Mutating a nanobody against the chaperone NapD

The target is the chaperone NapD from Endozoicomonas montiporae.

Target sequence: MKHSTIDPVNDKAFTIAGLVVHTLPGCSASVADTLNGFAGVEVHQADPTGKLVVTVEEQAGEKTMIDTISRINQTQGVMSAALVYSHQGTED

Starting nanobody, numbered sequentially along the chain: QVQLQESGGGLVQPGGSLRLSCAASGRTSGIRSMSWFRQAPGKEREFVATALVKYGFTFYADSVQGRFTVSRDNAKNTVYLQMNSLKPEDTAVYYCAIYKAVSDYSLEDYWGQGTQVTVSS

Backbone model:
């Protein structure tokens, strides 16, 4: 949907995105180590063929998701990062 | 050391369904994801589906999206793959894999021996 519902009154909401990241050949382990060091980023799977499954979490009140995904895309060894899943939840 | 035991493979007609299971045993602490891969004859092993432990999110290859569902039983360290609307192109050996954190930055993978799925009329 190009047009989504906004929940502006929930300051405790957080957002988590699931990404599939593809790396240059031979780079998956080094890219995984780098991405695990980014705030809000966790690598859950690092396929030797260059496929990573990564989550990006944005805390309530923060607007860091787009910047973090952009940073992942610009990381040395990353060919692409595709958003596959997103979810907005609450801490409670 | 982690041991993986797959089950549920078999022969099925096009349009049919199968449910695969994979139980992890041994040193299972630190598992971050439980996944399914498959390998057809003469082809490279390809990703099918993953279930994340921490967030409960699931990820699928484009070729199976909408037809396959991956799920976990948290209490049993078991991952399942419900395969519906099966096609001859789904014929492959299906492998269970887990990815386990062994340090802050290090993941190890463990693989099952595979279970054959054959879709044929």
């Amino acid at each position: 949907m190009k047009h989504s519902t906004i929940d502006p009154v929930n300051d405790k909401a957080f957002t988590i995105a699931g990404l599939v990241v593809h790396t240059l050949p031979g780079c998956s382990a080094s890219v995984a180590d780098t991405l695990n060091g980014f705030a809000g980023v966790e690598v859950h799977q690092a396929d030797p063929t260059g496929k990573l499954v990564v989550t990006v979490e944005e805390q309530a009140g923060e607007k860091t998701m787009i910047d973090t995904i952009s940073r992942i895309n610009q990381t040395q060894g990353v060919m692409s990062a595709a958003l596959v899943y997103s979810h907005q939840g609450t801490e409670d | 050391q982690v041991q993986l035991q797959e089950s549920g493979g078999g022969l099925v007609q096009p349009g049919g369904s199968l449910r695969l299971s994979c139980a992890a045993s041994g040193r299972t602490s630190g598992i971050r994801s439980m996944s399914w891969f498959r390998q057809a004859p003469g082809k490279e092993r390809e990703f099918v589906a993953t279930a994340l432990v921490k967030y409960g999110f699931t990820f699928y290859a484009d070729s199976v999206q909408g037809r396959f569902t991956v799920s976990r039983d948290n209490a049993k360290n078991t991952v399942y793959l419900q395969m519906n609307s099966l096609k001859p192109e789904d014929t492959a050996v299906y492998y269970c894999a887990i990815y386990k954190a062994v340090s802050d930055y290090s993941l190890e993978d463990y693989w099952g021996q595979g279970t054959q799925v054959t879709v044929s009329s």

Nothing here was measured: every structure and outcome comes from computational prediction.

The first design, Ser35Leu in the nanobody's CDR1, is predicted to be neutral. Serine hydrogen bonds to Gln45, on a strand of the target, while leucine can only rest against it. A new hydrogen bond from the nanobody's Tyr99 to the backbone of NapD's Asp47 may make up the difference. The starting sequence remains the current lead.

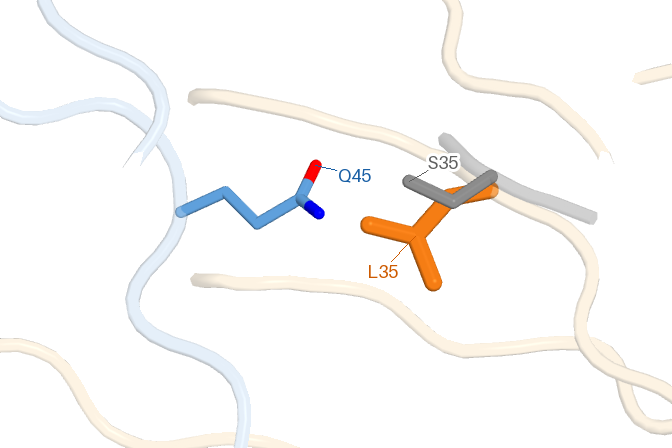
Ser35Leu beside NapD's Gln45, with the old side chain in gray, the new one in orange and target residues in blue. Throughout, dashed lines are the polar contacts of just the one model drawn; the discussion ignores those that don't recur across predictions.

Arg32Tyr, also in CDR1, is predicted to be deleterious. Arginine forms a salt bridge with the target's Glu42, hydrogen bonds to the Val43 backbone and lies against His44. The variant cannot be placed reliably on NapD, plausibly because tyrosine has no positive charge to offer the glutamate.

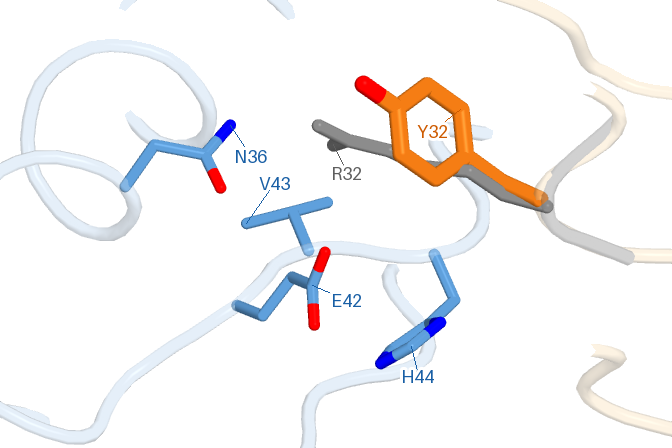
Arg32Tyr, overlaid on the earlier pose, with NapD's Asn36, Glu42, Val43 and His44.

In CDR2, Phe57Asp comes out as deleterious in the prediction. The phenylalanine covers NapD's Ile16, Tyr85 and His87, and with aspartate the model finds no convincing complex. Burying a small, charged group against this largely nonpolar patch is probably costly.

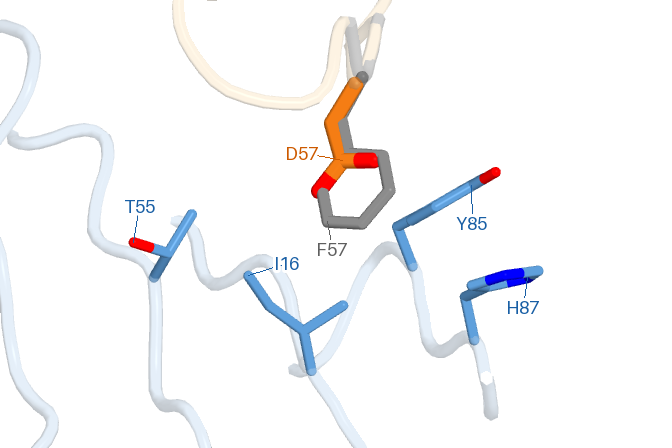
Phe57Asp, overlaid on the earlier pose, with NapD's Ile16, Thr55, Tyr85 and His87.

At the same position, Phe57Met is predicted to be beneficial. Methionine keeps the contacts with the target's Ile16 and Tyr85, leaves His87, and reaches Gly18 and Thr55. A flexible hydrophobic chain may follow the strand surface better than a rigid ring, especially where glycine leaves room. This design becomes the current lead.

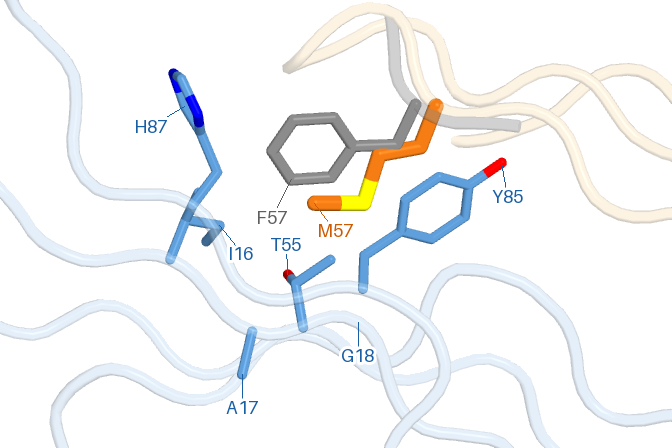
Phe57Met with NapD's Ile16, Ala17, Gly18, Thr55, Tyr85 and His87.

Next door, Thr58Phe is predicted to make no real difference. This nanobody residue hydrogen bonds to the target's Tyr85 through its backbone, both before and after the mutation, which likely explains why the side chain matters little. Threonine stays.

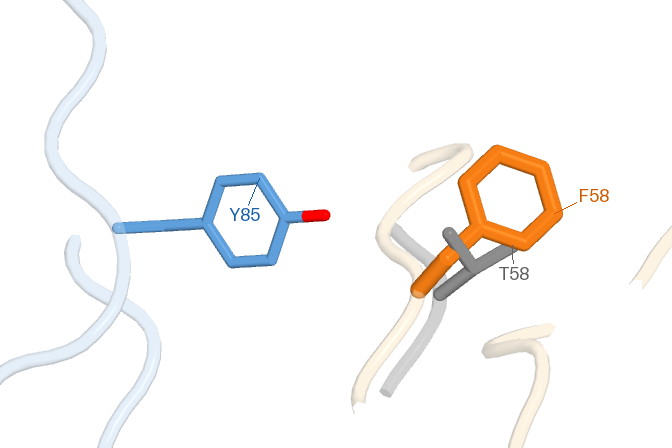
Thr58Phe beside NapD's Tyr85.

Combining Ser33Thr in CDR1 with Tyr99Ser in CDR3 is predicted to be strongly deleterious. In the current lead, Ser33 hydrogen bonds to the backbone of NapD's His44, and Tyr99 lies over its Gln45 and Ala46. The double mutant has no dependable pose. Threonine's extra methyl could crowd the strand, and serine at 99 could leave a gap, but their effects cannot be separated.

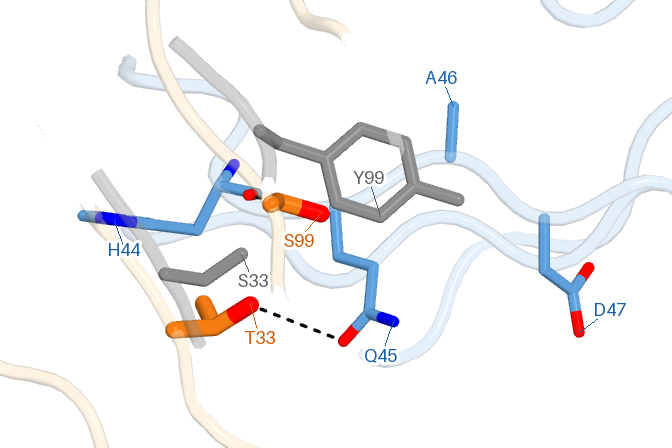
Ser33Thr and Tyr99Ser with NapD's His44, Gln45, Ala46 and Asp47.

For Tyr55Ile in CDR2, the predicted effect is severely deleterious. The tyrosine spans the target's Ile16, His44 and Thr55 and hydrogen bonds to Glu57. With isoleucine the placement becomes uncertain, suggesting that a short, branched side chain cannot stand in for a broad aromatic one here.

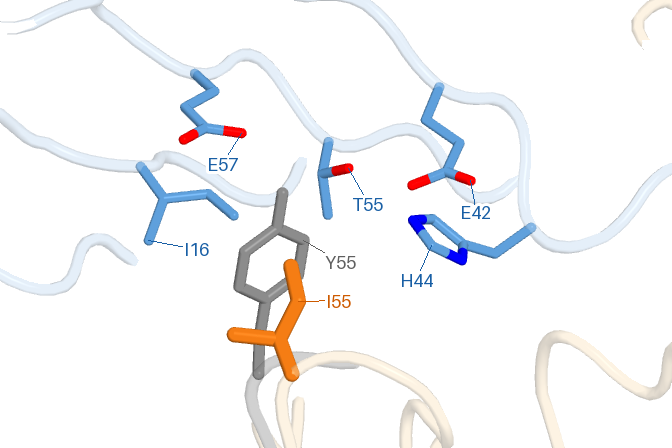
Tyr55Ile with NapD's Ile16, Glu42, His44, Thr55 and Glu57.

Leu52Val, in the same loop, is predicted to be deleterious. Leucine touches both His44 and Val53 of NapD, while valine reaches only the histidine. The nanobody's Met57 also loses touch with the target's Gly18. Leucine's extra carbon seems necessary to fill this space.

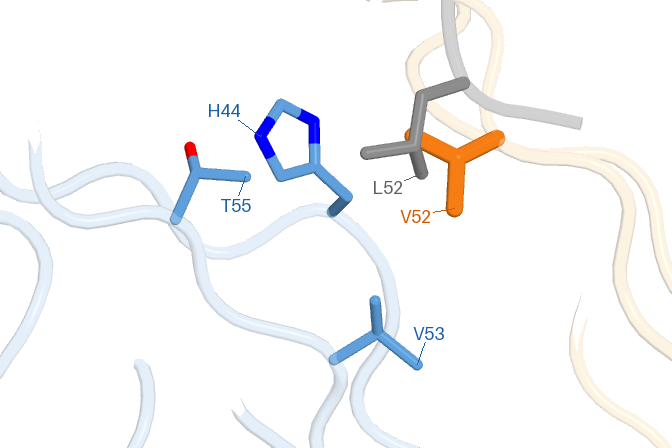
Leu52Val with NapD's His44, Val53 and Thr55.

In CDR3, the model predicts Leu107Phe to be deleterious. Leucine sits against the target's Val43, whereas phenylalanine meets Asn36 on a helix. The nanobody's Tyr99 gains contact with Val43 and His44, but its Arg32 leaves His44 and its Met57 leaves Gly18 and Thr55. The bulkier ring may be nudging the whole nanobody out of position.

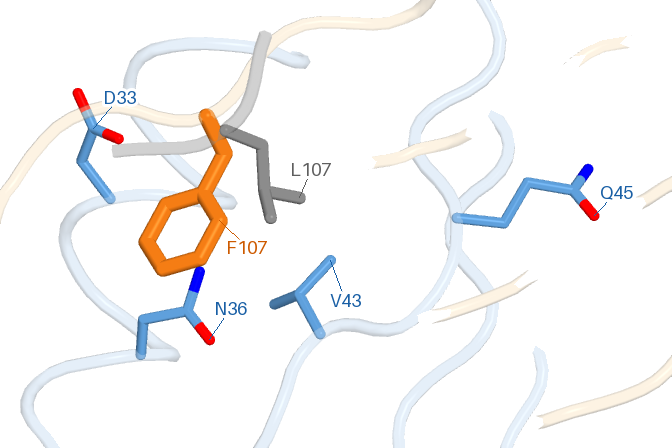
Leu107Phe with NapD's Asp33, Asn36, Val43 and Gln45.

Phe59Leu in CDR2, together with Leu107Asn, is predicted to be highly deleterious. Phe59 ordinarily covers a broad patch made of NapD's Gly18, Val20, Val53, Val84 and Tyr85, while Leu107 touches its Val43. No trustworthy complex emerges for the variant. One mutation shrinks a hydrophobic side chain and the other makes one polar, so either could be responsible.

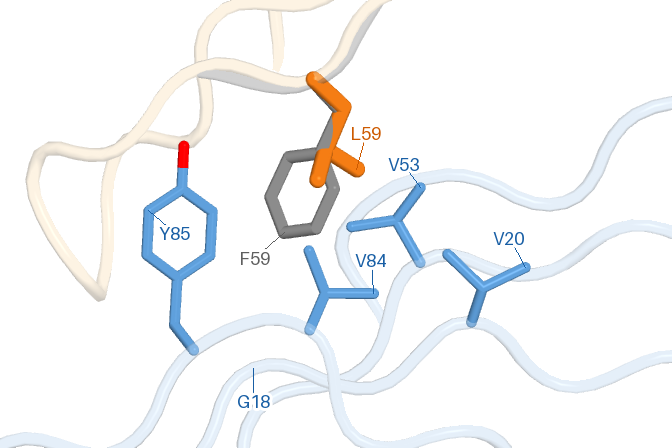
Phe59Leu, overlaid on the earlier pose, with NapD's Gly18, Val20, Val53, Val84 and Tyr85.

A design pairing Tyr55Val with Leu107Tyr has a strongly deleterious predicted effect. It removes the ring that meets the target's Ile16, His44, Thr55 and Glu57, adds bulk beside its Val43, and cannot be positioned with confidence. Both mutations resemble earlier setbacks, isoleucine at 55 and phenylalanine at 107, so both may contribute.

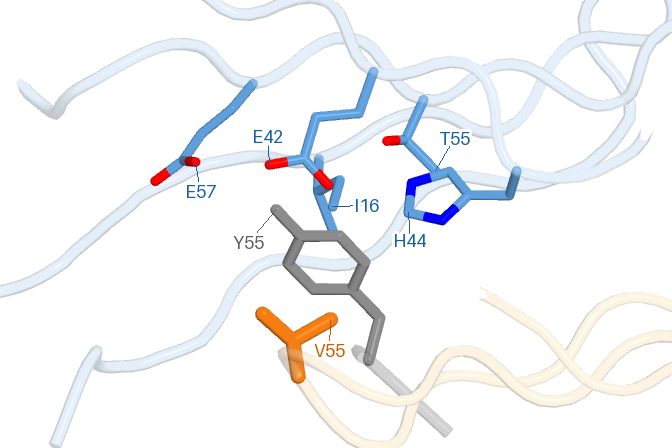
Tyr55Val with NapD's Ile16, Glu42, His44, Thr55 and Glu57.

Back in CDR1, Ser35Thr is predicted to be very deleterious. Serine hydrogen bonds to NapD's Gln45, and although threonine also carries a hydroxyl, the variant has no reliable pose. Since leucine was tolerated, neither size nor the loss of that bond explains this. Branching right next to the backbone may be the problem, though the contacts do not show it.

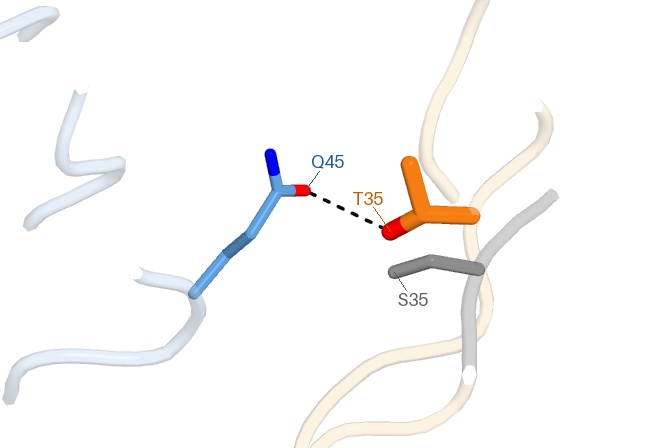
Ser35Thr beside NapD's Gln45.

Tyr55Trp and Gly56Asp, made together in CDR2, are predicted to be beneficial. Tryptophan keeps contact with the target's Ile16 and Thr55, lets go of His44, and lies against Glu57 where tyrosine made a hydrogen bond. Position 56 has no consistent contact with NapD as either glycine or aspartate. The larger ring is a plausible source of the gain, but aspartate could also be shaping the loop. Both mutations enter the current lead.

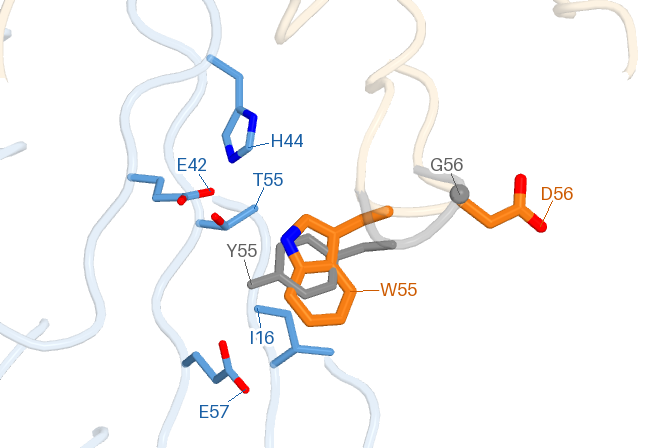
Tyr55Trp and Gly56Asp with NapD's Ile16, Glu42, His44, Thr55 and Glu57.

The prediction for Tyr99Phe in CDR3 is beneficial. Phenylalanine still covers NapD's Gln45 and Ala46 and now touches Asp47. Elsewhere, the nanobody's Ser33 gains a hydrogen bond to Gln45, its Tyr105 backbone bonds to Asn36, and its framework Trp111 meets Pro48. Dropping the hydroxyl may let the ring settle more snugly and draw its neighbours in. This design is now the current lead.

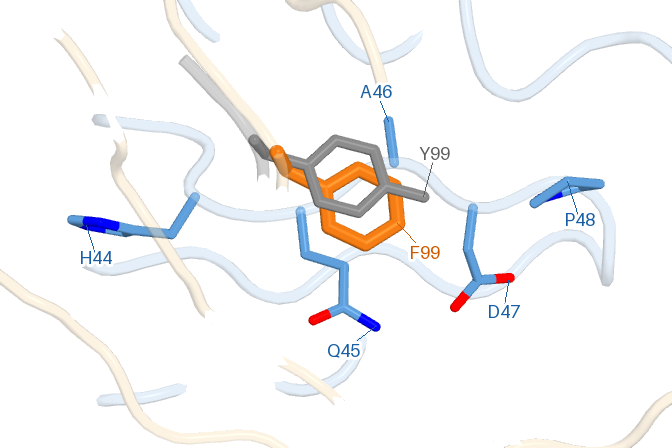
Tyr99Phe with NapD's His44, Gln45, Ala46, Asp47 and Pro48.

Changing that residue again, Phe99Leu is predicted to be strongly deleterious. Leucine contacts the target's His44 and Gln45 but not Ala46 or Asp47. CDR1 suffers too: Arg32 loses its salt bridge to Glu42, and Ser33 and Ser35 lose their hydrogen bonds to Gln45. A flat ring at 99 appears to support this polar network in a way that leucine does not.

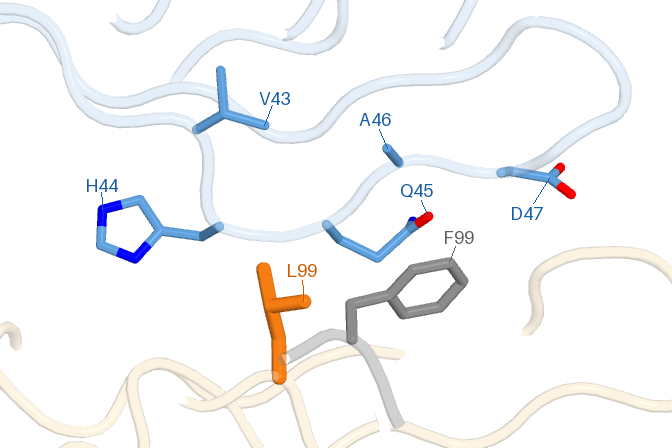
Phe99Leu with NapD's Val43, His44, Gln45, Ala46 and Asp47.

Ser33Val carries a large deleterious effect in the prediction. The nanobody's serine now sits against NapD's His44 and hydrogen bonds to both that residue's backbone and Gln45. The valine variant yields no credible complex, probably because it replaces the hydroxyl with nonpolar bulk in a tight, polar spot.

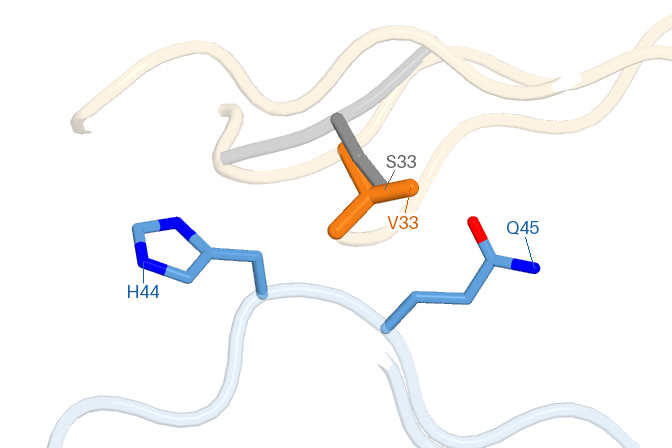
Ser33Val, overlaid on the earlier pose, with NapD's His44 and Gln45.

Tried again on the current lead, Leu107Phe is predicted to be severely deleterious. Leucine contacts Val43 and Gln45 on the target's strand, while phenylalanine goes to Ala32 and Asn36 on the helix. The nanobody's Arg32 loses Glu42, salt bridge included, and its Ser33 no longer rests on His44. As before, the ring seems to gain the helix at the expense of the strand.

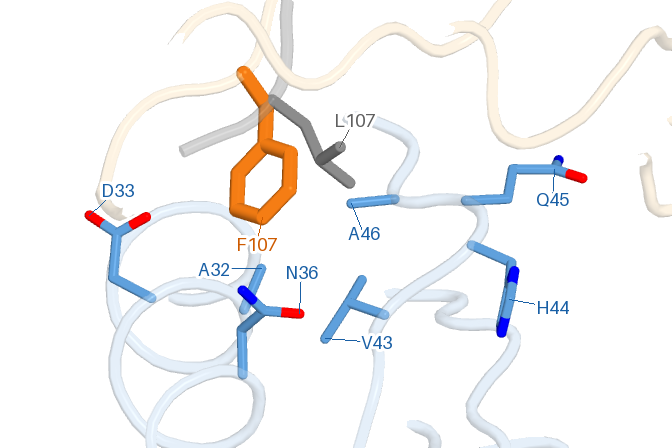
Leu107Phe with NapD's Ala32, Asp33, Asn36, Val43, His44, Gln45 and Ala46.

Ser35Gln, combined with Asp104Ser in CDR3, is predicted to be highly deleterious. Glutamine touches the target's Gln45 without serine's hydrogen bond, and position 104 loses its faint contact with Asn36. The nanobody's Phe99 picks up Val43 and His44 and its Leu107 picks up Asn36, but its Arg32 separates from Glu42 and its Ser33 stops bonding to Gln45. This looks like a shift along the strand, though neither mutation can be singled out as the cause.

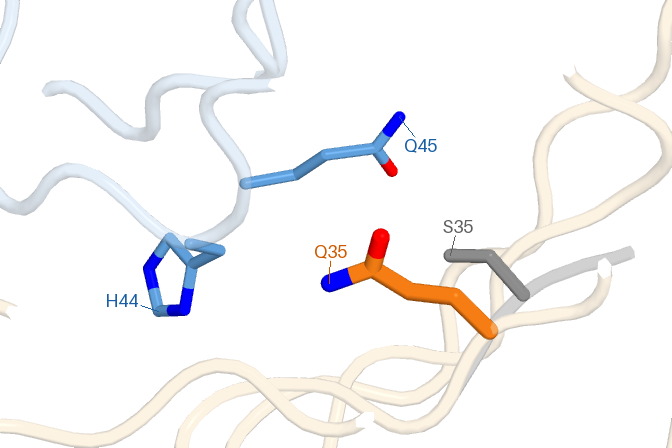
Ser35Gln with NapD's His44 and Gln45.

With Ser33Pro, the predicted outcome is strongly deleterious. Proline has neither a hydroxyl nor a backbone NH to replace serine's hydrogen bonds to NapD's His44 and Gln45, and it may also distort CDR1. The model cannot settle on a pose.

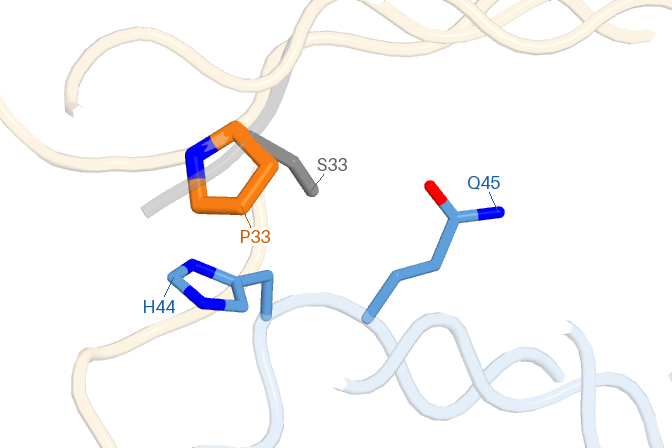
Ser33Pro, overlaid on the earlier pose, with NapD's His44 and Gln45.

The best design overall carries Tyr55Trp, Gly56Asp, Phe57Met and Tyr99Phe. It is predicted to be a large improvement on the starting nanobody, and its interface is modelled with confidence.

Final sequence: QVQLQESGGGLVQPGGSLRLSCAASGRTSGIRSMSWFRQAPGKEREFVATALVKWDMTFYADSVQGRFTVSRDNAKNTVYLQMNSLKPEDTAVYYCAIFKAVSDYSLEDYWGQGTQVTVSS

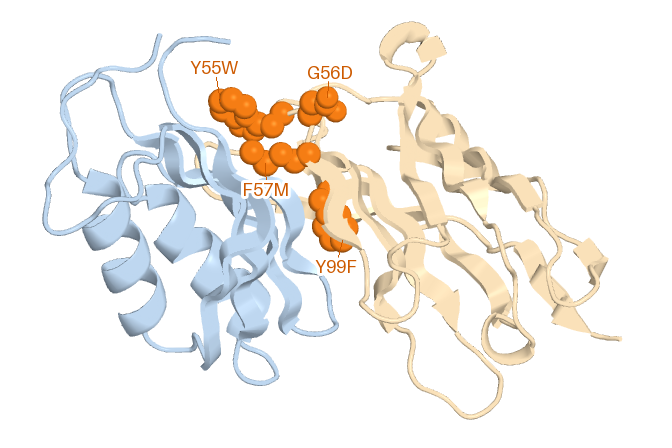
The final complex, with NapD in pale blue, the nanobody in pale orange and the side chains that differ from the start as orange spheres.

The predictions favor a binder that meets NapD's Glu42 to Gln45 stretch with closely fitted polar groups. That means arginine at nanobody position 32 for the salt bridge, and serines at 33 and 35 for hydrogen bonds, although leucine was tolerated at 35 in the starting design. The nanobody's Lys54 and Thr50, never varied, also engage the target's Glu42 and Gln45, respectively.

Around this polar centre, the predictions favor hydrophobic side chains of particular shapes. In CDR2, these are leucine at 52 against the target's His44 and Val53, a large aromatic at 55 over Ile16 and Thr55, and methionine at 57 reaching Gly18 and Tyr85. Phenylalanine at 59 covers the target's valine patch, though it was never changed alone. In CDR3, they favor phenylalanine at 99 over NapD's Gln45 to Asp47, and leucine at 107 against Val43.

The nanobody mutations to avoid, on these predictions, are tyrosine at 32, valine or proline at 33, threonine at 35, a shorter side chain at 52, a negative charge at 57, aliphatic replacements for the rings at 55 and 99, and an aromatic ring at 107.